# Interface mutations in a minibinder against a Saprospira alkyl hydroperoxide reductase

Target sequence: MQVDPEILEAIYTQKDENLLELSQKQPVLLIFLRHFGCTFCKQTMSDLSKVRAEIEGQGILPIIIHMAQEELATKRLSNFKLPDIGHVSDPDLSLYAYFGLKKGTFSQLYGLKVFVGGMKALAEGFSLPSISKEYGNISQMPGVFILEAGEIKLAFIHSFAAERADYLKIIAEYLALEEK

Starting binder sequence: GQEEIDAAAREIERLIEEIFRVAGLTRESIENAHQARTATLIAKRNGDLDRLQEIVEQQKRYLAEVKRRAAQ

Co-folded model of the target and the binder:
């Protein structure tokens, strides 16, 4: 799927790097977060921090899209051992909508799978959810995309809020497609 | 129509530039400009005048805030 290059060229990370140029230099792993107060976003950041070096070592650039102000996000990501990771602030959800990410249904946000996932996150030591306007919209669903030279090559759209993305599996799937 | 879409997009850019004049080129004002410009391009592509007017009002509110800070 092709994304409008004018739109991609207007998207800048906190490092003042535009997304079109970044995706032309190497494949970009775009990670759209739920709000920063979400236990599952904390799991996402923790999971990403553990595999970041392997992702980058395969020539893939992780970039985080989030709903918070840039300064808050920089502090949060650093606290989750993701220092200097590229990120893009989208508090009005324009990019989420453009990439086709929806507000969650009641089941996707509060269903049994989310309850079980929340219990698992608590057992792993992640904190209960907190709510602040600074953290973003609580109903927005996350997503993961691989962007290469302005084209979405692969998408992983979460089925429910607690679903964990397997970033190395997503990358392996992308690399298998590129061998054709 | 298209004339109204183009007028809203021009007003958004005018507001962004005025915010730069009042607040300067800070991380916050630069972040605002990137977000507003991106949202404007998406709304123009969609022909979404209601969305463009929301962005106009958002930029007006932000401009009022930066003026208030400058007056302190």
């Amino acid at each position: 799927m092709q994304v409008d290059p004018e739109i991609l060229e207007a998207i800048y990370t906190q490092k003042d790097e535009n997304l079109l140029e970044l995706s032309q230099k190497q494949p970009v792993l775009l990670i759209f977060l739920r709000h920063f107060g979400c236990t599952f976003c904390k799991q996402t950041m923790s999971d990403l921090s553990k595999v970041r070096a392997e992702i980058e070592g395969q020539g893939i650039l992780p970039i985080i899209i989030h709903m918070a102000q840039e300064e808050l996000a920089t502090k949060r990501l650093s606290n989750f051992k993701l220092p200097d990771i590229g990120h893009v602030s989208d508090p009005d959800l324009s990019l989420y909508a453009y990439f086709g990410l929806k507000k969650g249904t009641f089941s996707q946000l509060y269903g049994l799978k989310v309850f079980v996932g929340g219990m698992k996150a608590l057992a792993e030591g992640f904190s209960l959810p907190s709510i602040s306007k600074e953290y973003g919209n609580i109903s927005q669903m996350p997503g993961v995309f691989i962007l290469e030279a302005g084209e979405i090559k692969l998408a992983f759209i979460h089925s429910f809020a607690a679903e964990r993305a397997d970033y190395l599996k997503i990358i392996a799937e992308y690399l298998a497609l590129e061998e054709k | 129509g298209q004339e109204e879409i183009d007028a809203a997009a021009r007003e958004i850019e005018r507001l962004i530039e005025e915010i730069f004049r009042v607040a300067g080129l800070t991380r916050e004002s630069i972040e605002n400009a990137h977000q507003a410009r991106t949202a404007t391009l998406i709304a123009k592509r969609n022909g979404d005048l209601d969305r463009l007017q929301e962005i106009v009002e958002q930029q007006k509110r932000y401009l009022a805030e930066v003026k208030r800070r400058a007056a302190q």

The target was a Saprospira protein of the alkyl hydroperoxide reductase/thiol-specific antioxidant/Mal allergen family, and the binder was a 72-residue helical miniprotein. The site comprised an N-terminal stretch of the target (D4, E6, I7, A10 to Q14, and D16), together with E70, S89, P91, D92, S94, L95 and Y98. It combined nonpolar side chains with several acidic ones.

Helix 2 of the starting binder supplied most of the contacts, from R27 to R45, while R51 on helix 3 reached target D92 and S94. All structures and effects on binding described here were computed, and none was measured experimentally. Each candidate was made from, and compared with, the best design so far, termed the incumbent.

## Helix 3 and the contacts along helix 2

The first candidate, Q58R, increased predicted affinity. Q58, on binder helix 3, had made no persistent contact with the target, whereas R58 formed a salt bridge with target D92. The longer, positively charged side chain probably reinforced a region already engaged by binder R51. This candidate became the incumbent.

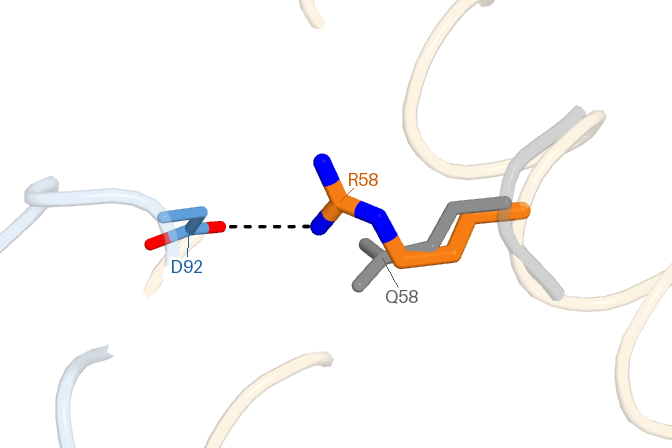
Binder mutation Q58R beside target D92, with the old side chain in gray, the new one in orange and target residues in blue. Dashes in these pictures mark polar contacts in a single prediction; the text counts only contacts that most of the models share.

Combining R27F with R58A produced a large predicted loss, and the binder could no longer be placed reliably on the target. Binder R27 had formed salt bridges with target D16 and E70 and a hydrogen bond to the backbone of Q14. Phenylalanine could provide none of these, and alanine could not preserve the bridge from position 58 to D92. Either mutation might have been responsible, and neither was retained.

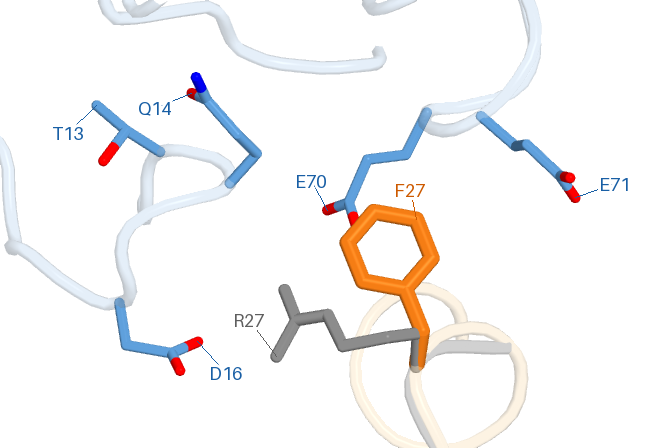
R27F, laid onto the earlier design's pose, with target T13, Q14, D16, E70 and E71.

I42L was predicted to impair binding severely. In the incumbent, I42 on helix 2 rested against target I7, S94 and Y98; with leucine, no dependable binding arrangement emerged. The two side chains are equally large and similarly hydrophobic but branch at different carbons, which suggested that this surface was sensitive to shape. Isoleucine was kept.

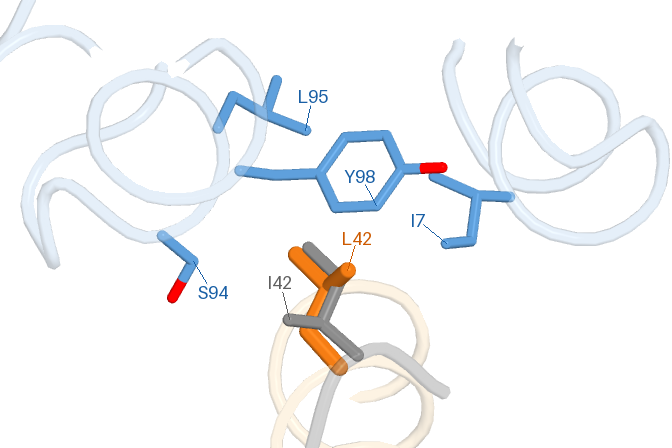
I42L among target I7, S94, L95 and Y98.

The pair T38S and I42T was predicted to destabilize the complex greatly and was rejected. Binder T38 had hydrogen-bonded to the backbone of target A10 and lain against L95, while I42 covered the neighboring I7 and Y98. Both replacements removed nonpolar bulk, plausibly leaving this patch poorly covered. The candidate's position on the target was uncertain, however, and the individual contributions could not be separated.

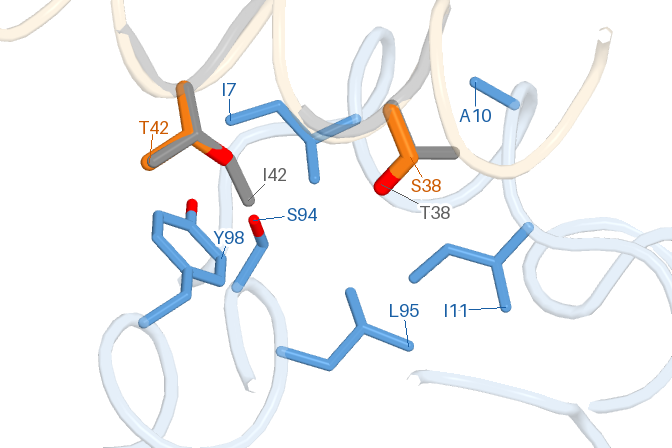
T38S and I42T, superimposed on the earlier pose, with target I7, A10, I11, S94, L95 and Y98.

Predicted affinity fell sharply with R45G, which gave no well-defined complex and was discarded. Binder R45 had lain against target D4 and formed a salt bridge with it. Glycine removed that contact, but it also makes a backbone more flexible, so a weakening of helix 2 was a possible cause.

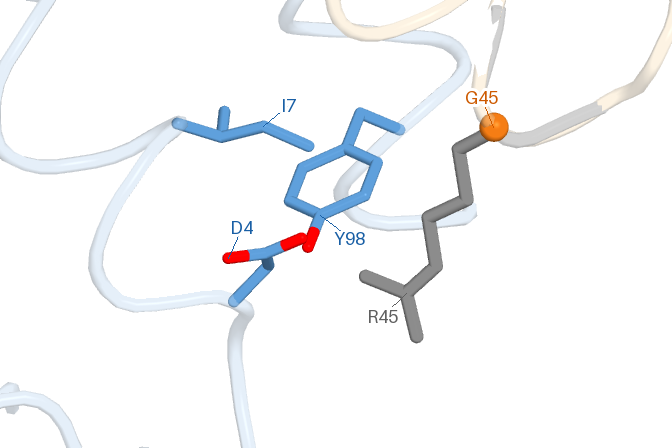
R45G, shown on the earlier pose, near target D4, I7 and Y98.

R58M was predicted to be highly damaging, and R58 stayed in place. Methionine is long and flexible like arginine, but has no charge with which to pair with target D92, and the model found no trustworthy placement for the binder. The missing salt bridge was an incomplete explanation, since the starting design had formed an interface with an uncharged glutamine here.

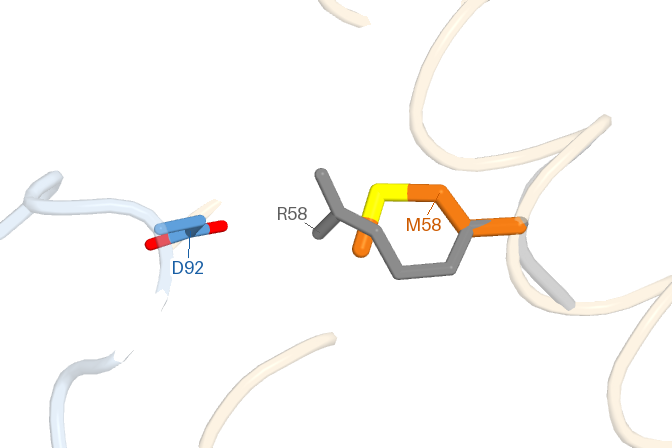
R58M, overlaid on the earlier pose, beside target D92.

## The Y12 loop, the D4 edge and position 36

H34R was predicted to improve binding. Binder H34 had contacted target Y12; arginine maintained that contact and extended to D16, packing against it and forming a salt bridge. The side chain appeared well matched to a loop presenting both an aromatic ring and a carboxylate. The new incumbent carried Q58R and H34R.

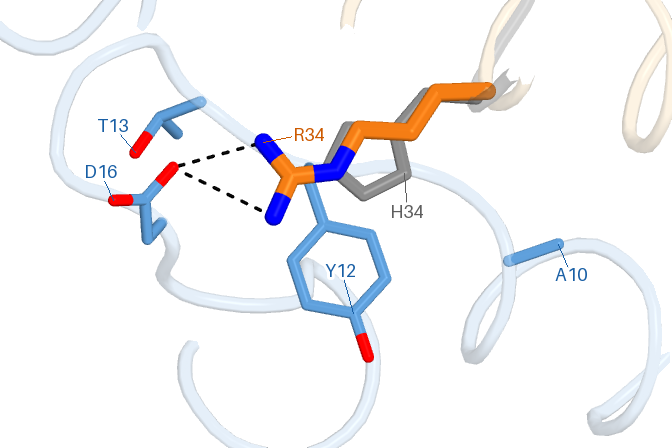
H34R with target A10, Y12, T13 and D16.

A large predicted loss followed R45L, which was not carried forward. The packing and salt bridge between binder R45 and target D4 gave way to a complex that could not be modelled with confidence. A branched hydrocarbon may have been a poor neighbor for the aspartate, although no reliable contacts were available to support this reading.

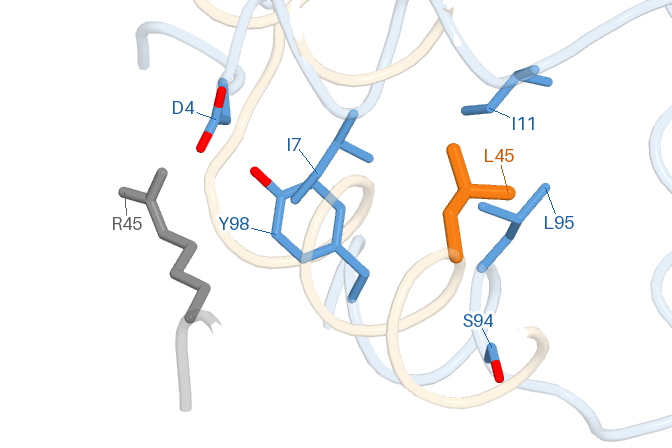
R45L, placed on the earlier pose, with target D4, I7, I11, S94, L95 and Y98.

R45A was predicted to be tolerated, with essentially no change in affinity. A45 made no lasting contact with the target, so the interaction with D4 appeared dispensable. The losses with glycine and leucine therefore probably arose from what those residues introduced: alanine favors a helix, unlike glycine, and presents little nonpolar bulk, unlike leucine. With no advantage predicted, the incumbent kept R45.

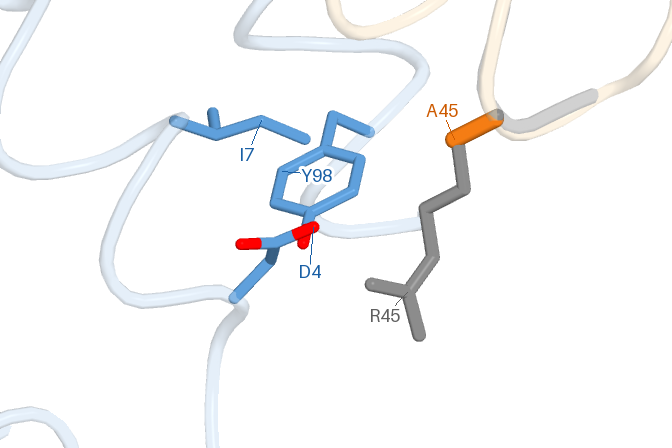
R45A near target D4, I7 and Y98.

A36V left predicted affinity about the same. Although position 36 lay on binder helix 2, neither alanine nor valine engaged the target consistently, so the added bulk had no evident role at the interface. The incumbent was unchanged.

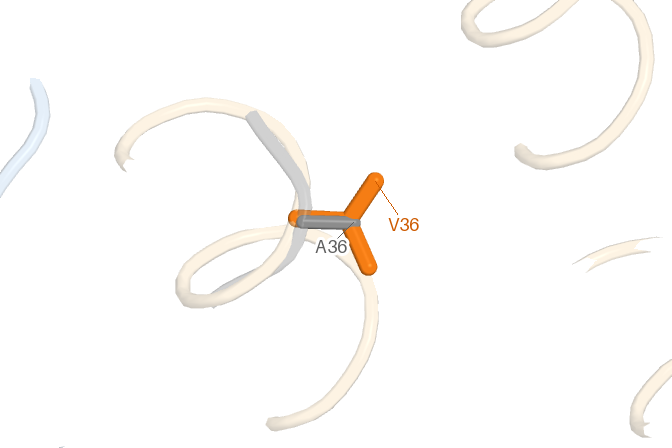
A36V on the binder, with no target residue close enough to be drawn.

## The E70 region and the central patch

E31Q together with R51M decreased predicted affinity. Binder E31 had packed against target Q69 and E70 and hydrogen-bonded to S89 and the E70 backbone, although it also sat near the like charge of E70. Q31 only grazed D16 and E70. On helix 3, M51 still touched target S94 but lacked the arginine's hydrogen bond to it and the salt bridge with D92.

Elsewhere, binder Q35 lost its hydrogen bond to S89. Binder T38 and A39 gained packing against target A10 and D92, respectively, and R45 gained a salt bridge with E6. These additions apparently did not offset the lost polar contacts, but neither mutation could be blamed individually, and both were dropped.

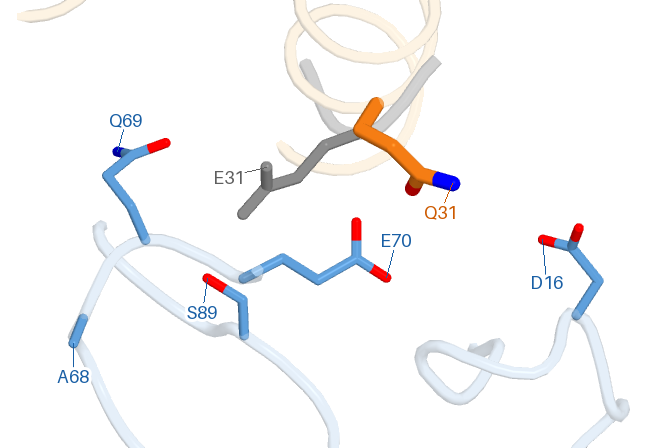
E31Q with target D16, A68, Q69, E70 and S89.

E31V together with T38V gave a predicted gain. Binder V31 made only marginal contact with target E70, giving up the glutamate's hydrogen bonds but also removing the clash of like charges. At position 38, valine exchanged the threonine's hydrogen bond to the A10 backbone for packing against target A10, I11 and L95. Valine resembles threonine in shape, with a methyl in place of the hydroxyl, and plausibly suited this nonpolar patch better. The gain could be assigned only to the pair, and both mutations joined Q58R and H34R in the incumbent.

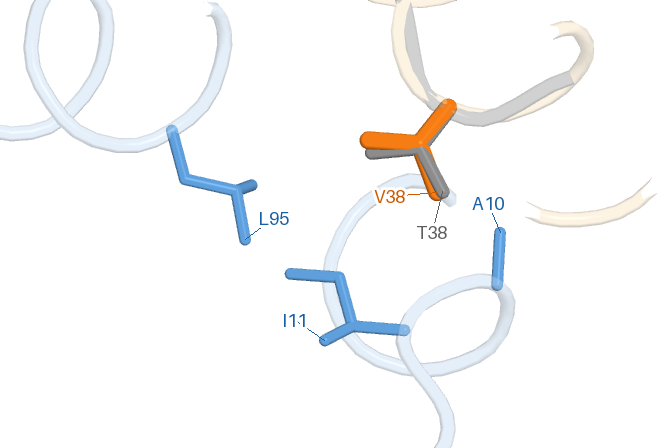
T38V among target A10, I11 and L95.

## The surface around D16 and S89

R34K with Q35T was predicted to impair binding markedly and was set aside. Binder K34 preserved the packing on target Y12 and the salt bridge with D16. T35 still contacted P91 but lacked the hydrogen bonds that Q35 had made to S89, including its backbone, probably because threonine was too short. Binder V38 and L41 also lost contact with target L95 and I7, respectively, while V31 gained packing on E70 and R58 on D92. This pattern suggested a shift of the helix away from the nonpolar patch, to which either mutation could have contributed.

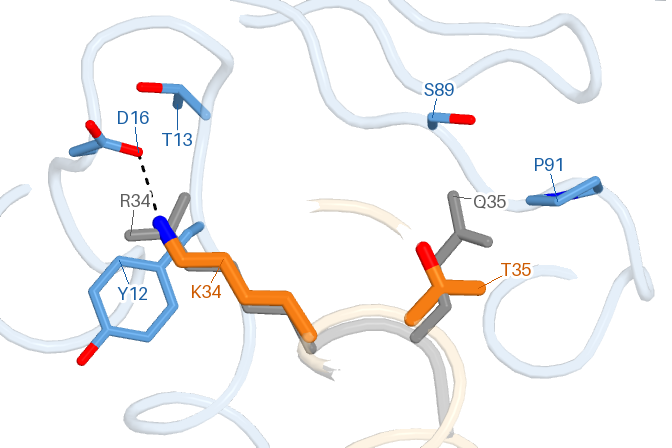
R34K and Q35T with target Y12, T13, D16, S89 and P91.

With R34Y, predicted affinity decreased steeply. The tyrosine still lay against target Y12, but a hydrogen bond replaced the salt bridge with D16, and binder V38 lost its contact with L95. The rigid, neutral ring may have both weakened the attraction to D16 and disturbed the packing one helical turn away. R34 was retained.

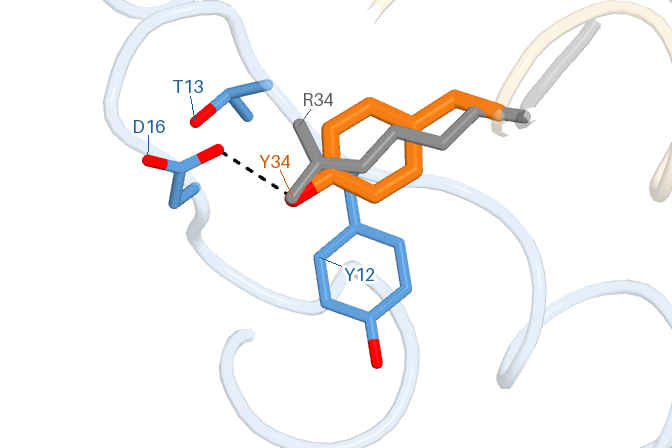
R34Y with target Y12, T13 and D16.

R27L combined with R45V was predicted to destabilize the complex severely, leaving no credible docked structure. Leucine could not reproduce the bonds from binder R27 to target Q14, D16 and E70, and valine could not form the salt bridges that R45 by then made with D4 and E6. The loss of R27 was a plausible cause, but the earlier result with R45L meant that a branched residue at position 45 might have sufficed. Neither mutation was adopted.

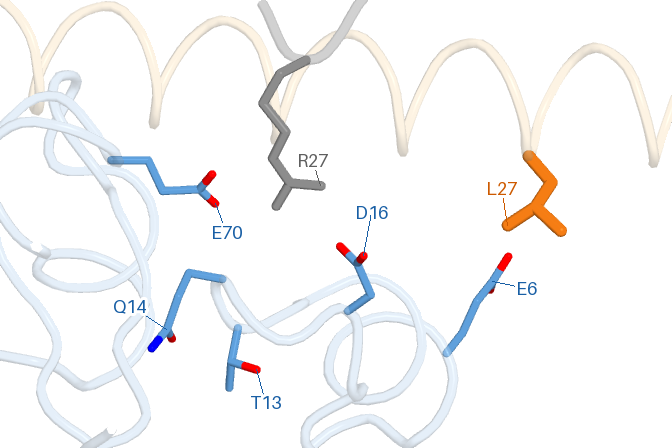
R27L, mapped onto the earlier pose, with target E6, T13, Q14, D16 and E70.

## The resulting complex

The best design overall carried E31V, H34R, T38V and Q58R. It was predicted to bind far better than the starting design, and its interface was modelled with confidence.

Final binder sequence: GQEEIDAAAREIERLIEEIFRVAGLTRESIVNARQARVATLIAKRNGDLDRLQEIVERQKRYLAEVKRRAAQ

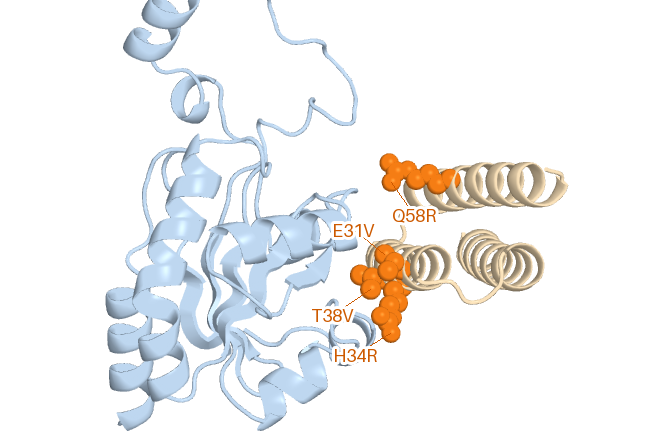
The final complex, with the target in pale blue, the binder in pale orange and side chains that differ from the start as orange spheres.

## What the target wanted from a binder

The predictions favored a closely fitted nonpolar center on helix 2. Binder V38 covered target A10, I11 and L95, L41 lay against E6 and I7, and I42 met I7, S94 and Y98. Isoleucine was preferred at position 42, where even leucine was predicted to be damaging. Valine was favored at position 38 when paired with valine at 31, which removed an acidic side chain from beside target E70.

Around this center, the predictions favored arginines facing the target's carboxylates: R34 at Y12 and D16, and R58 at D92, each supported by single mutations. R27 at D16 and E70, R51 at D92 and Q35 at S89 also appeared worth preserving, although they were changed only in combination with other residues. Position 45 accepted arginine or alanine, and position 36 alanine or valine. The predictions argued against glycine or leucine at 45, tyrosine at 34, methionine at 58, and smaller, more polar residues placed together at 38 and 42.